The site on this DUF721 domain-containing protein, from the Bacteroidota/Chlorobiota group, poses a problem of mixed chemistry. Its helices put valine, methionine and isoleucine beside asparagines and charges of both signs, so a binder has to cover the greasy surface without leaving buried polar groups unpaired. The structures here are computed, and every effect on binding is a prediction drawn from them, not a measurement.

Target sequence: MRRTNTEPLKDVIQRFLKIYGGDRKIKEIKLQNSWANVVGNNVDRQTEFIKISKSTFYVKLNSSVVKHELSMMKSKIIKRLNEEVGETLINEIVFL

The binder is an antibody Fv, with its heavy chain (HC) and light chain (LC) each numbered sequentially.

Starting design: VH: QVQLVQSGAELKKPGASVKLSCKASGYTYTFYSSSWVKQATGQGLEWIGEIVMDNGDTYYNEKFKGRATLTADKSTSTAYMELRSLRSEDSAVYFCARQGPLADFIIWGTGTTVTVSS VL: DIQMTQSPSSLSASVGDRVTITCKASDHIYNRLAWYQQKPGQAPRLLISGASYLVTGVPSRFSGSGTGKDYTLTISSLQPEDFATYYCQQWYSLPYTFGGGTKVEIK

A model of the two together, with the target as the first chain:
């Protein structure tokens, strides 16, 4: 598809972000940064890393006891994380 | 149900030390923090520090670092705060609190009154 | 240290009134804010954490909102049991700090 000479650069950038999922990546980063808001600082300090792939939130915790307790609260955590970004971005949490 | 039982009131002279305790009864959480908060009479709340119950990691308000020592006994689910070199301005109620698995799960003890007078 | 400026310092309101208490942080705290209620002779009670997460068992007339530096606790219809002092607390950076409190008196 040929680009017209009159198309604003802003519109091209926005179309690129939608095509390559840039808007979603920004929301994924915001959702990841909201982890501490949901679990508090102590659990956040025990979090080794977070990764989002498709609609799954992957999290590695340094404590098996905390991992076990959080695994019983997945629905509440998912709801709160999605509320931070104003839409349903994830539907599952996997504790590594 | 978890309750936090704090040690009894203390009357101390300036320069003394006090060691306060905070024991969780009922269902016990490991890998959670215990926080300590000061409230002088008619005053607001001031965070002293926290200790991670499982591994003993501590975080202090710099204002109290060097005088306050936080410790924990995981086997009895008890957190301790020792405050050294007491002054009259240390007269206050001292609360403990425990953080559970989510940011909105915090349980408070009933407080321990410390009076420092000559 | 992040300072928390809470306003008003006191207020009087009637049962059924909408009450709004504000808390301003001296720097961004990214929704890492809690609201506490304290009645005379009692320990603080957590109402809201994460700026907006209502604690299980707290009446739904309490709500929290805000972003960045500016946060609000709202009581949509004040009840007689809501007479208390309210504190905000930031838990974003050490040392964690509290607002100066708002005493709510029921007419």
């Amino acid at each position: 598809m040929r680009r017209t000479n009159t198309e604003p650069l802003k519109d091209v950038i926005q179309r690129f972000l939608k095509i390559y999922g840039g808007d979603r990546k920004i929301k994924e980063i915001k959702l990841q940064n909201s982890w501490a808001n949901v679990v508090g600082n102590n659990v956040d300090r025990q979090t080794e890393f977070i990764k989002i792939s498709k609609s799954t939130f992957y999290v590695k915790l340094n404590s098996s006891v905390v991992k076990h307790e959080l695994s019983m609260m997945k629905s509440k955590i998912i709801k709160r994380l999605n509320e931070e970004v104003g839409e349903t971005l994830i539907n599952e949490i996997v504790f590594l | 149900q978890v309750q936090l039982v704090q040690s009894g009131a203390e009357l101390k002279k300036p320069g003394a030390s006090v060691k306060l305790s905070c024991k969780a009864s009922g269902y016990t959480y490991t890998f959670y923090s215990s926080s300590w908060v000061k409230q002088a009479t008619g005053q607001g709340l001031e965070w002293i520090g926290e200790i991670v119950m499982d591994n003993g990691d501590t975080y202090y308000n710099e204002k109290f670092k060097g005088r306050a020592t936080l410790t924990a006994d995981k086997s009895t689910s008890t957190a301790y705060m020792e405050l050294r070199s007491l002054r009259s301005e240390d007269s206050a109620v001292y609360f403990c609190a425990r953080q559970g698995p989510l940011a909105d799960f915090i349980i408070w003890g009933t407080g321990t009154t410390v009076t420092v007078s000559s | 240290d992040i300072q928390m400026t809470q306003s008003p310092s006191s207020l009087s309101a009637s049962v059924g009134d909408r009450v709004t208490i504000t808390c301003k942080a001296s720097d961004h705290i990214y929704n890492r804010l809690a609201w506490y209620q304290q009645k005379p002779g009692q320990a603080p009670r957590l109402l809201i954490s994460g700026a907006s997460y209502l604690v299980t068992g707290v009446p739904s007339r309490f709500s929290g909102s805000g972003t960045g530096k500016d946060y609000t606790l709202t009581i949509s219809s004040l009840q007689p049991e809501d007479f208390a002092t309210y504190y905000c607390q930031q838990w974003y950076s050490l040392p964690y700090t509290f607002g100066g409190g708002t005493k709510v008196e029921i007419k």

At the outset, HC Leu102 in CDR-H3 lies against the target's Val38, Val39, Met73, Lys76 and Ile77. LC Trp91 covers the target's Ala36, Asn37, Gly40 and Asn41, while HC Glu50 and LC Tyr96 both engage its Arg45.

## Round 1: LC N31K

LC Asn31 in CDR-L1, which only grazes the target's Asn37 and Glu84, becomes lysine. Predicted affinity rises, and this becomes the running best. Lys31 forms a salt bridge with Glu84, so its added reach and charge are the likely cause. HC Ser33 and Glu50 also gain hydrogen bonds to the target's Asn42.

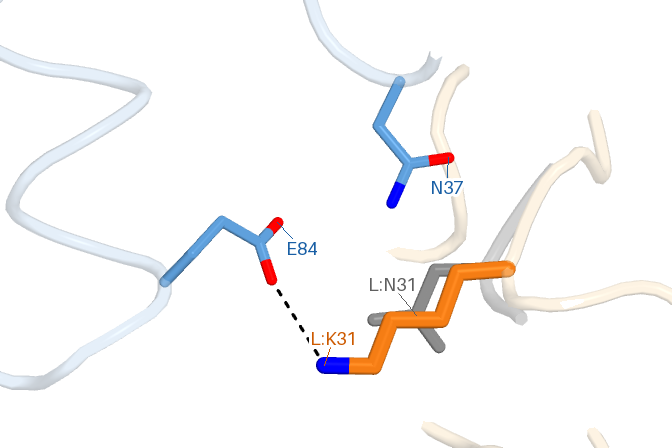
LC N31K beside Asn37 and Glu84, with the old side chain gray, the new one orange and target residues blue. Throughout, dashed lines are the polar contacts of just the one model drawn; the discussion ignores those that don't recur across predictions.

## Round 2: HC A103Y

Tyrosine replaces HC Ala103, whose backbone hydrogen-bonds to that of the target's Val38. The calculation strongly disfavors the swap, so alanine stays. No reliable pose emerges. Where two main chains approach this closely, there is probably no room for a ring.

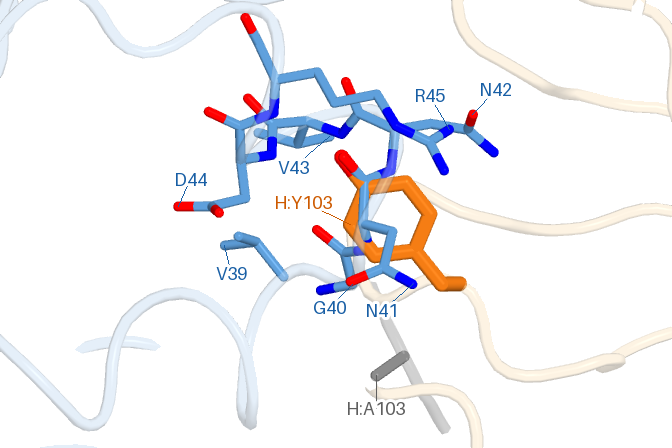
HC A103Y laid onto the earlier pose, with target residues Val39 through Arg45.

## Round 3: LC Y53N

LC Tyr53 in CDR-L2 rests on the target's Asn37, Val38, Arg80 and Glu84, hydrogen-bonding to the last. With asparagine there, the design badly underperforms in silico and is dropped. Its placement is uncertain, but a short amide presumably supplies neither the ring's surface nor the hydroxyl's reach.

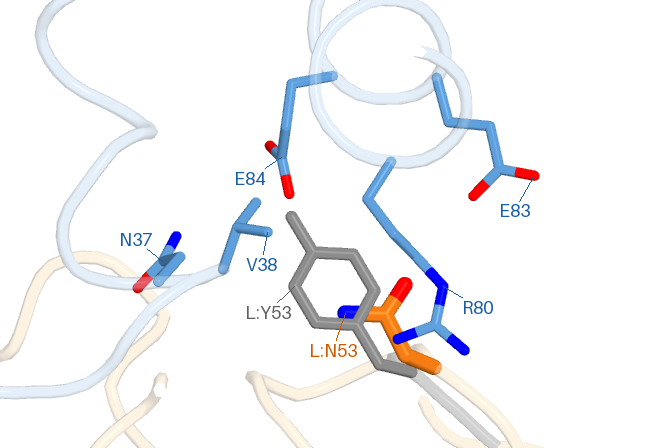
LC Y53N laid onto the earlier pose, near target Asn37, Val38, Arg80 and Glu84.

## Round 4: HC S33K

This swap puts lysine at HC Ser33, a CDR-H1 residue hydrogen-bonded to the target's Asn42. Predicted affinity falls steeply, and serine is retained. There is no dependable pose to inspect, though a long side chain may simply crowd this polar spot.

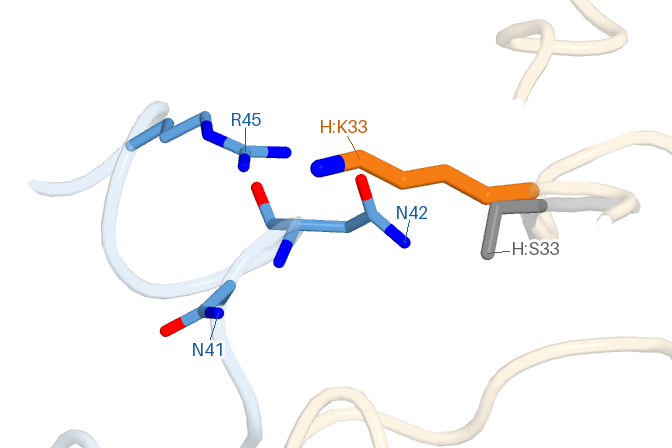
HC S33K laid onto the earlier pose, with target Asn41, Asn42 and Arg45.

## Round 5: HC T30R/Y59K

HC Thr30 hydrogen-bonds to the target's Glu69, and HC Tyr59 leans on its Arg45; they become arginine and lysine. The pair outperforms the running best in silico and is carried forward.

The local contacts do not explain why: Arg30 finds no stable partner, and Lys59 puts positive charge near Arg45. The benefit may be indirect, since HC Tyr32 now meets the target's Asn42 and hydrogen-bonds to Glu69, although HC Glu50 loses its bond to Asn42. Neither swap can be credited alone.

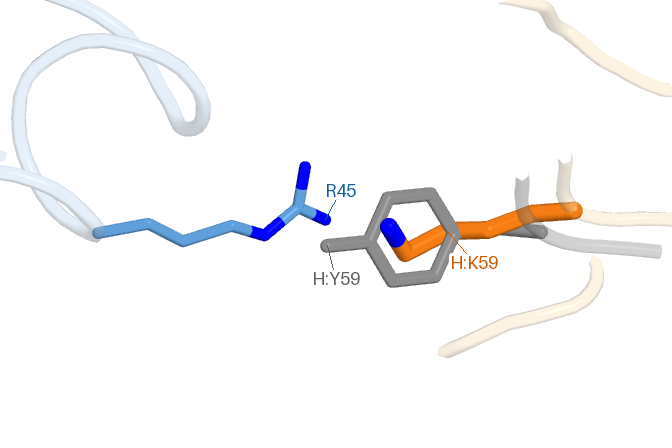
HC Y59K beside target Arg45.

## Round 6: HC S33Y/LC R32S

HC Ser33, hydrogen-bonded to the target's Asn42, becomes tyrosine, while LC Arg32, lying against its Asn37, becomes serine. The combination is heavily disfavored by the calculation and set aside.

The new contacts look respectable: Tyr33 touches Asn42 and hydrogen-bonds to the target's Arg45, and Ser32 bonds to Asn37. But Ser33's bonds to Asn42 are gone. As with lysine, bulk here may be the trouble, although the LC swap could contribute.

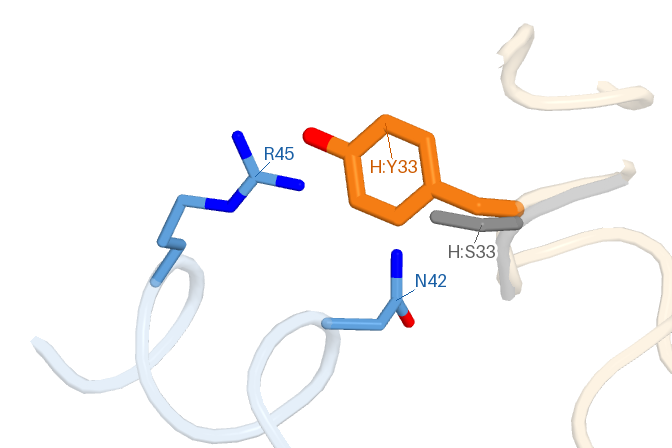
HC S33Y with target Asn42 and Arg45, the old binder laid onto the new pose.

## Round 7: HC Y32R/LC Y53F

HC Tyr32 contacts the target's Asn42, Val43 and Val66 and hydrogen-bonds to Glu69; LC Tyr53 covers its Asn37, Val38 and Arg80 and bonds to Glu84. With arginine and phenylalanine in their respective places, predicted affinity falls sharply, and neither is kept. The model cannot settle on a pose. Both tyrosines' hydrogen bonds to glutamates are at stake, and either swap could be responsible.

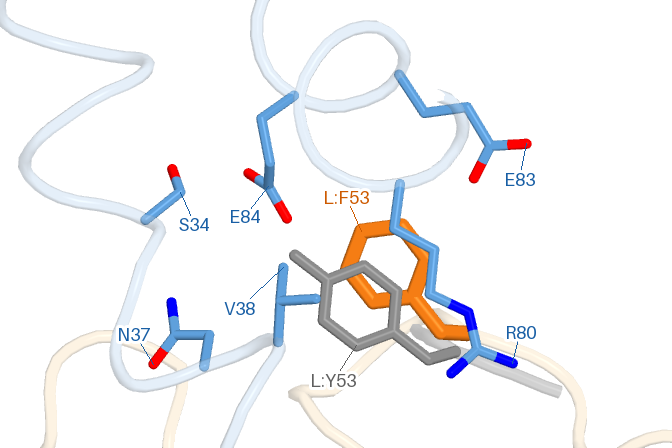
LC Y53F laid onto the earlier pose, near target Asn37, Val38, Arg80 and Glu84.

## Round 8: HC Y32W/LC Y30N

The same HC Tyr32 now becomes tryptophan, and LC Tyr30, which just brushes the target's Asn37, becomes asparagine. This variant underperforms in silico, leaving the running best unchanged. Trp32 holds no lasting contact, Asn30 remains marginal, and LC Leu54 loses a backbone hydrogen bond to the target's Arg80. Losing Tyr32's contacts is a plausible cause, though not an isolated one.

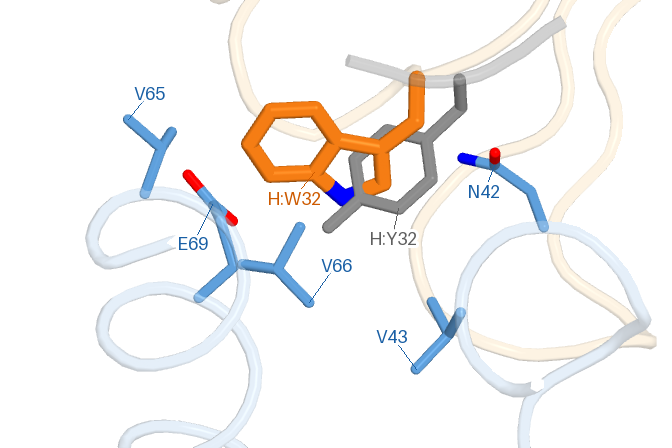
HC Y32W with target Asn42, Val43, Val65, Val66 and Glu69.

## Round 9: HC P101E/L102T

In CDR-H3, HC Pro101 sits on the target's Met73, and HC Leu102 nestles among its Val39, Met73, Lys76 and Ile77. They become glutamate and threonine. The calculation disfavors this by a wide margin, and both are discarded. No trustworthy pose results; I suspect that polar side chains cannot repay the cost of shedding water against this largely hydrophobic patch.

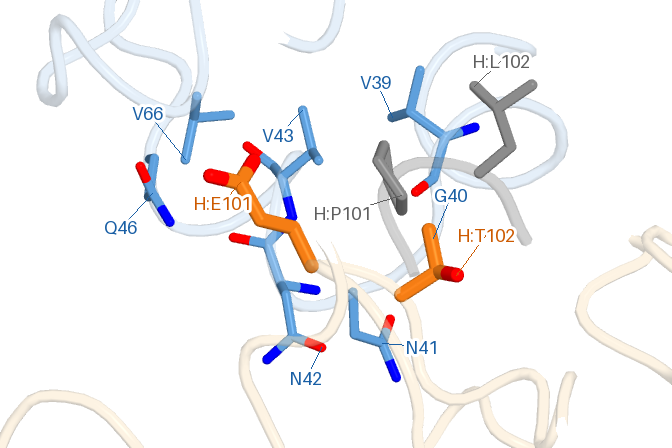
HC P101E/L102T laid onto the earlier pose, with target residues including Val39, Asn42, Val43 and Val66.

## Round 10: HC K59D/LC G50N

Aspartate replaces HC Lys59, next to the target's like-charged Arg45, and asparagine replaces LC Gly50, which scarcely reaches its Asn37. Predicted affinity falls, so the running best stands.

Asp59 does form a salt bridge with Arg45, and Asn50 settles against Asn37. However, HC Phe31 leaves the target's Val65 and HC Tyr32 leaves its Asn42 and Val66, while CDR-H1 gains other contacts. These trades give no clear explanation, but an added salt bridge evidently does not guarantee a better prediction.

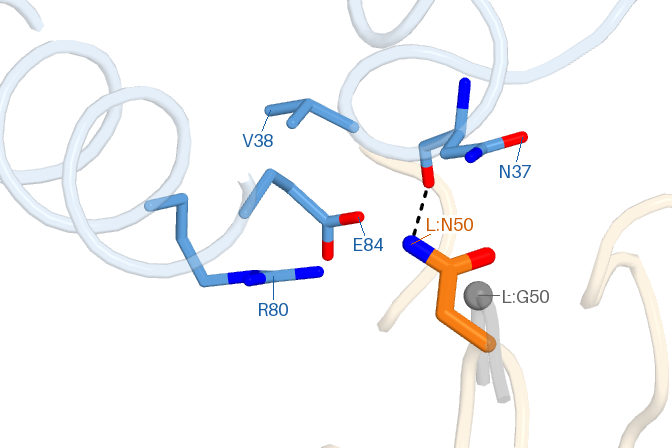
LC G50N with target Asn37, Val38, Arg80 and Glu84.

## Round 11: HC F105Q

HC Phe105 in CDR-H3 has no persistent contact with the target and is swapped for glutamine. The change is favored by the calculation and joins the running best.

Gln105 only skims the target's Met73 and Lys76, so the effect is probably indirect. HC Tyr29 now reaches Met73, and HC Arg30 lies against the target's Glu69 with a backbone hydrogen bond. HC Phe31 and Tyr32 shed the same contacts as in round 10, so those losses alone are unlikely to explain that result.

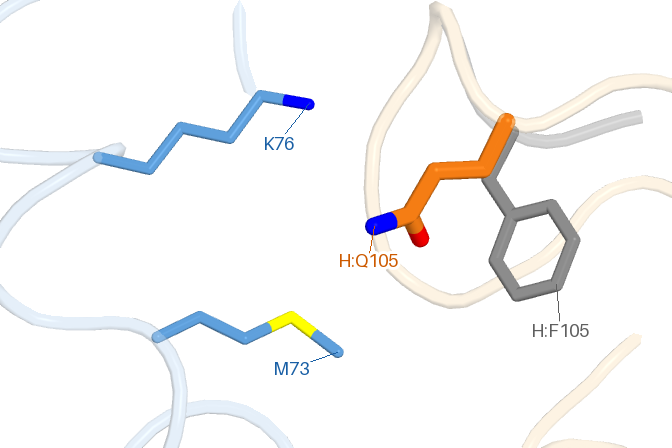
HC F105Q with target Met73 and Lys76.

## Round 12: HC D54L

HC Asp54 in CDR-H2, at the fringe of the target's Val65, becomes leucine. Predicted affinity is essentially unchanged, and the swap is not adopted. Leu54 does rest on Val65, and HC Phe31 gains a backbone bond to the target's Glu69, but HC Arg30 loses its packing there. The changes may cancel.

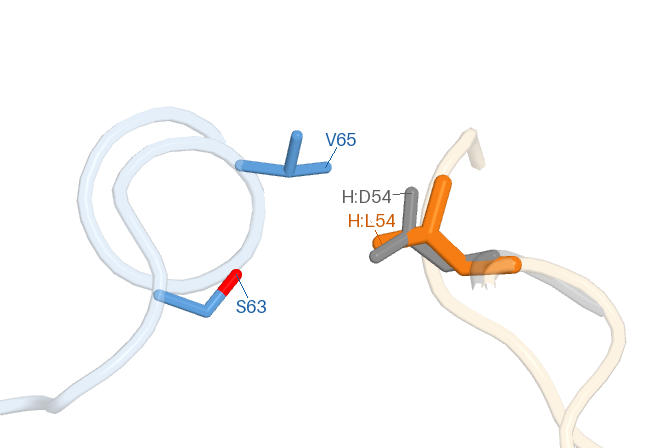
HC D54L with target Ser63 and Val65.

## Round 13: HC F31Y

This swap adds a hydroxyl to HC Phe31, whose ring lies over the target's Asn42, Val43 and Val66. The two designs come out about level in silico, so phenylalanine stays. Tyr31 keeps both valines and exchanges Asn42 for a hydrogen bond to the target's Gln46, perhaps worth little more than the bonds to water it replaces.

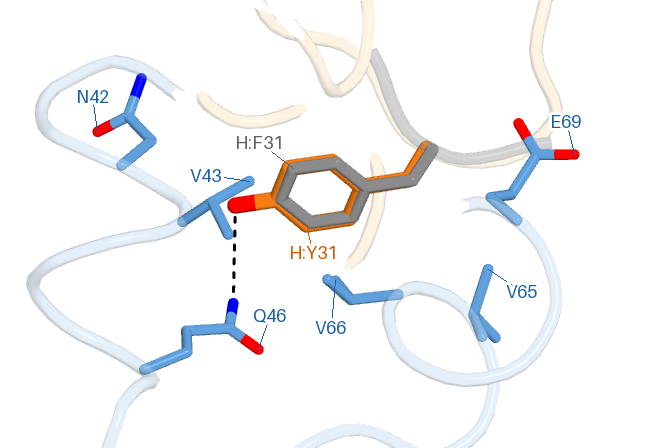
HC F31Y near target Asn42, Val43, Gln46 and Val66.

## Round 14: HC Y29G/E50D

HC Tyr29, against the target's Met73, becomes glycine, and HC Glu50, which bonds to its Asn42 and pairs with Arg45, shortens to aspartate. The variant underperforms severely in silico and is dropped.

Asp50 keeps the salt bridge but loses Asn42, while Gly29 barely meets the target's Glu69. HC Tyr32 takes over from HC Phe31 on the target's Asn42 and Val43. Lost packing, a looser loop and a shorter acid could each contribute.

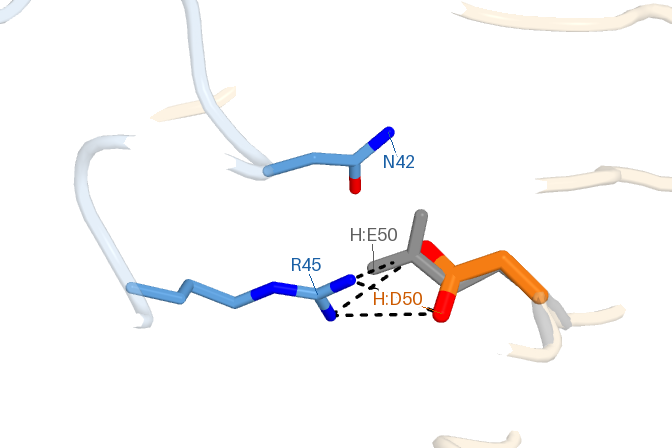
HC E50D with target Asn42 and Arg45, the old binder laid onto the new pose.

## Round 15: HC L102R/LC Y30D

Arginine replaces HC Leu102 among the target's Val39, Met73, Lys76 and Ile77, and aspartate replaces LC Tyr30 at the edge of its Asn37. Predicted affinity falls far below that of the running best, which is retained.

Arg102 keeps packing only against Met73 and brings its charge near Lys76, which loses its salt bridge to HC Asp104. Asp30 stays peripheral. Charge in the hydrophobic patch is the likelier cause, though the swaps are not separated.

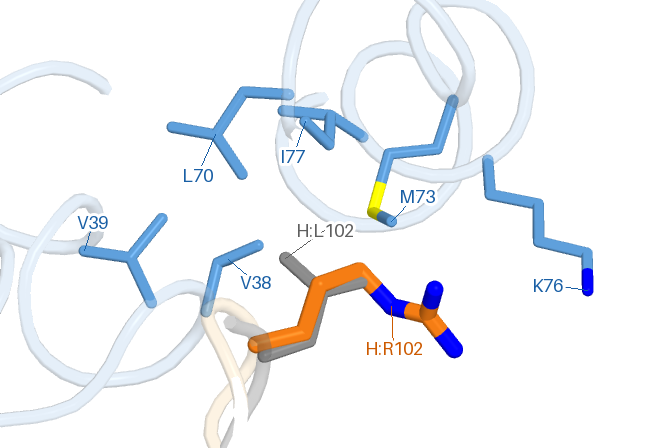
HC L102R among target Val38, Val39, Leu70, Met73, Lys76 and Ile77.

## What the predictions favor

The best design overall comes from round 11 and carries LC N31K with HC T30R/Y59K/F105Q. It far outperforms the start in silico, and its interface is modeled with confidence.

Final design: VH: QVQLVQSGAELKKPGASVKLSCKASGYTYRFYSSSWVKQATGQGLEWIGEIVMDNGDTKYNEKFKGRATLTADKSTSTAYMELRSLRSEDSAVYFCARQGPLADQIIWGTGTTVTVSS VL: DIQMTQSPSSLSASVGDRVTITCKASDHIYKRLAWYQQKPGQAPRLLISGASYLVTGVPSRFSGSGTGKDYTLTISSLQPEDFATYYCQQWYSLPYTFGGGTKVEIK

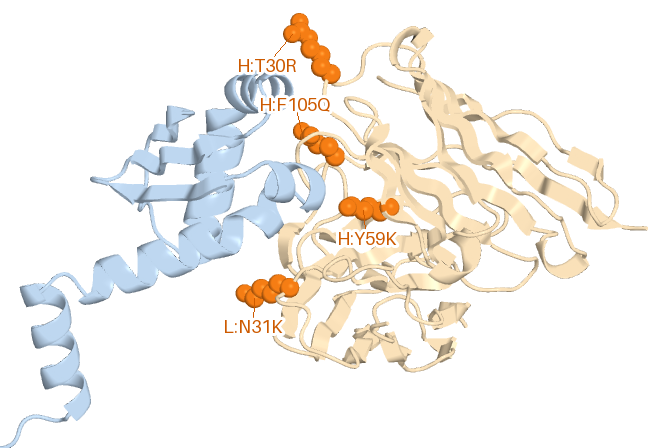
The final complex, with the target pale blue, the binder pale orange and side chains that differ from the start as orange spheres.

The predictions favor hydrophobic cover for the target's Val39, Met73 and Ile77, supplied by HC Leu102 with HC Pro101 and Tyr29 alongside. Over its Val43 and Val66, either phenylalanine or tyrosine serves at HC 31. They favor small residues at HC 33 and 103, which hydrogen-bond to the target's Asn42 and Val38, and tyrosine at LC 53 against its Arg80.

On the polar side, glutamate at HC 50 reaches both Asn42 and Arg45 of the target. Lysine is favored at LC 31, though its salt bridge is not seen in the final model. LC Trp91 and Tyr96 engage the target's Asn41 at both start and finish but are never varied. Glutamine at HC 105 and the HC Arg30/Lys59 pair appear to help indirectly.

The calculations argue against bulk at HC 33 or 103 and against shrinking LC Tyr53. Paired swaps suggest, less firmly, avoiding polar residues at HC 101 and 102 and keeping HC Tyr32. A new hydrogen bond or salt bridge alone is no assurance of higher predicted affinity.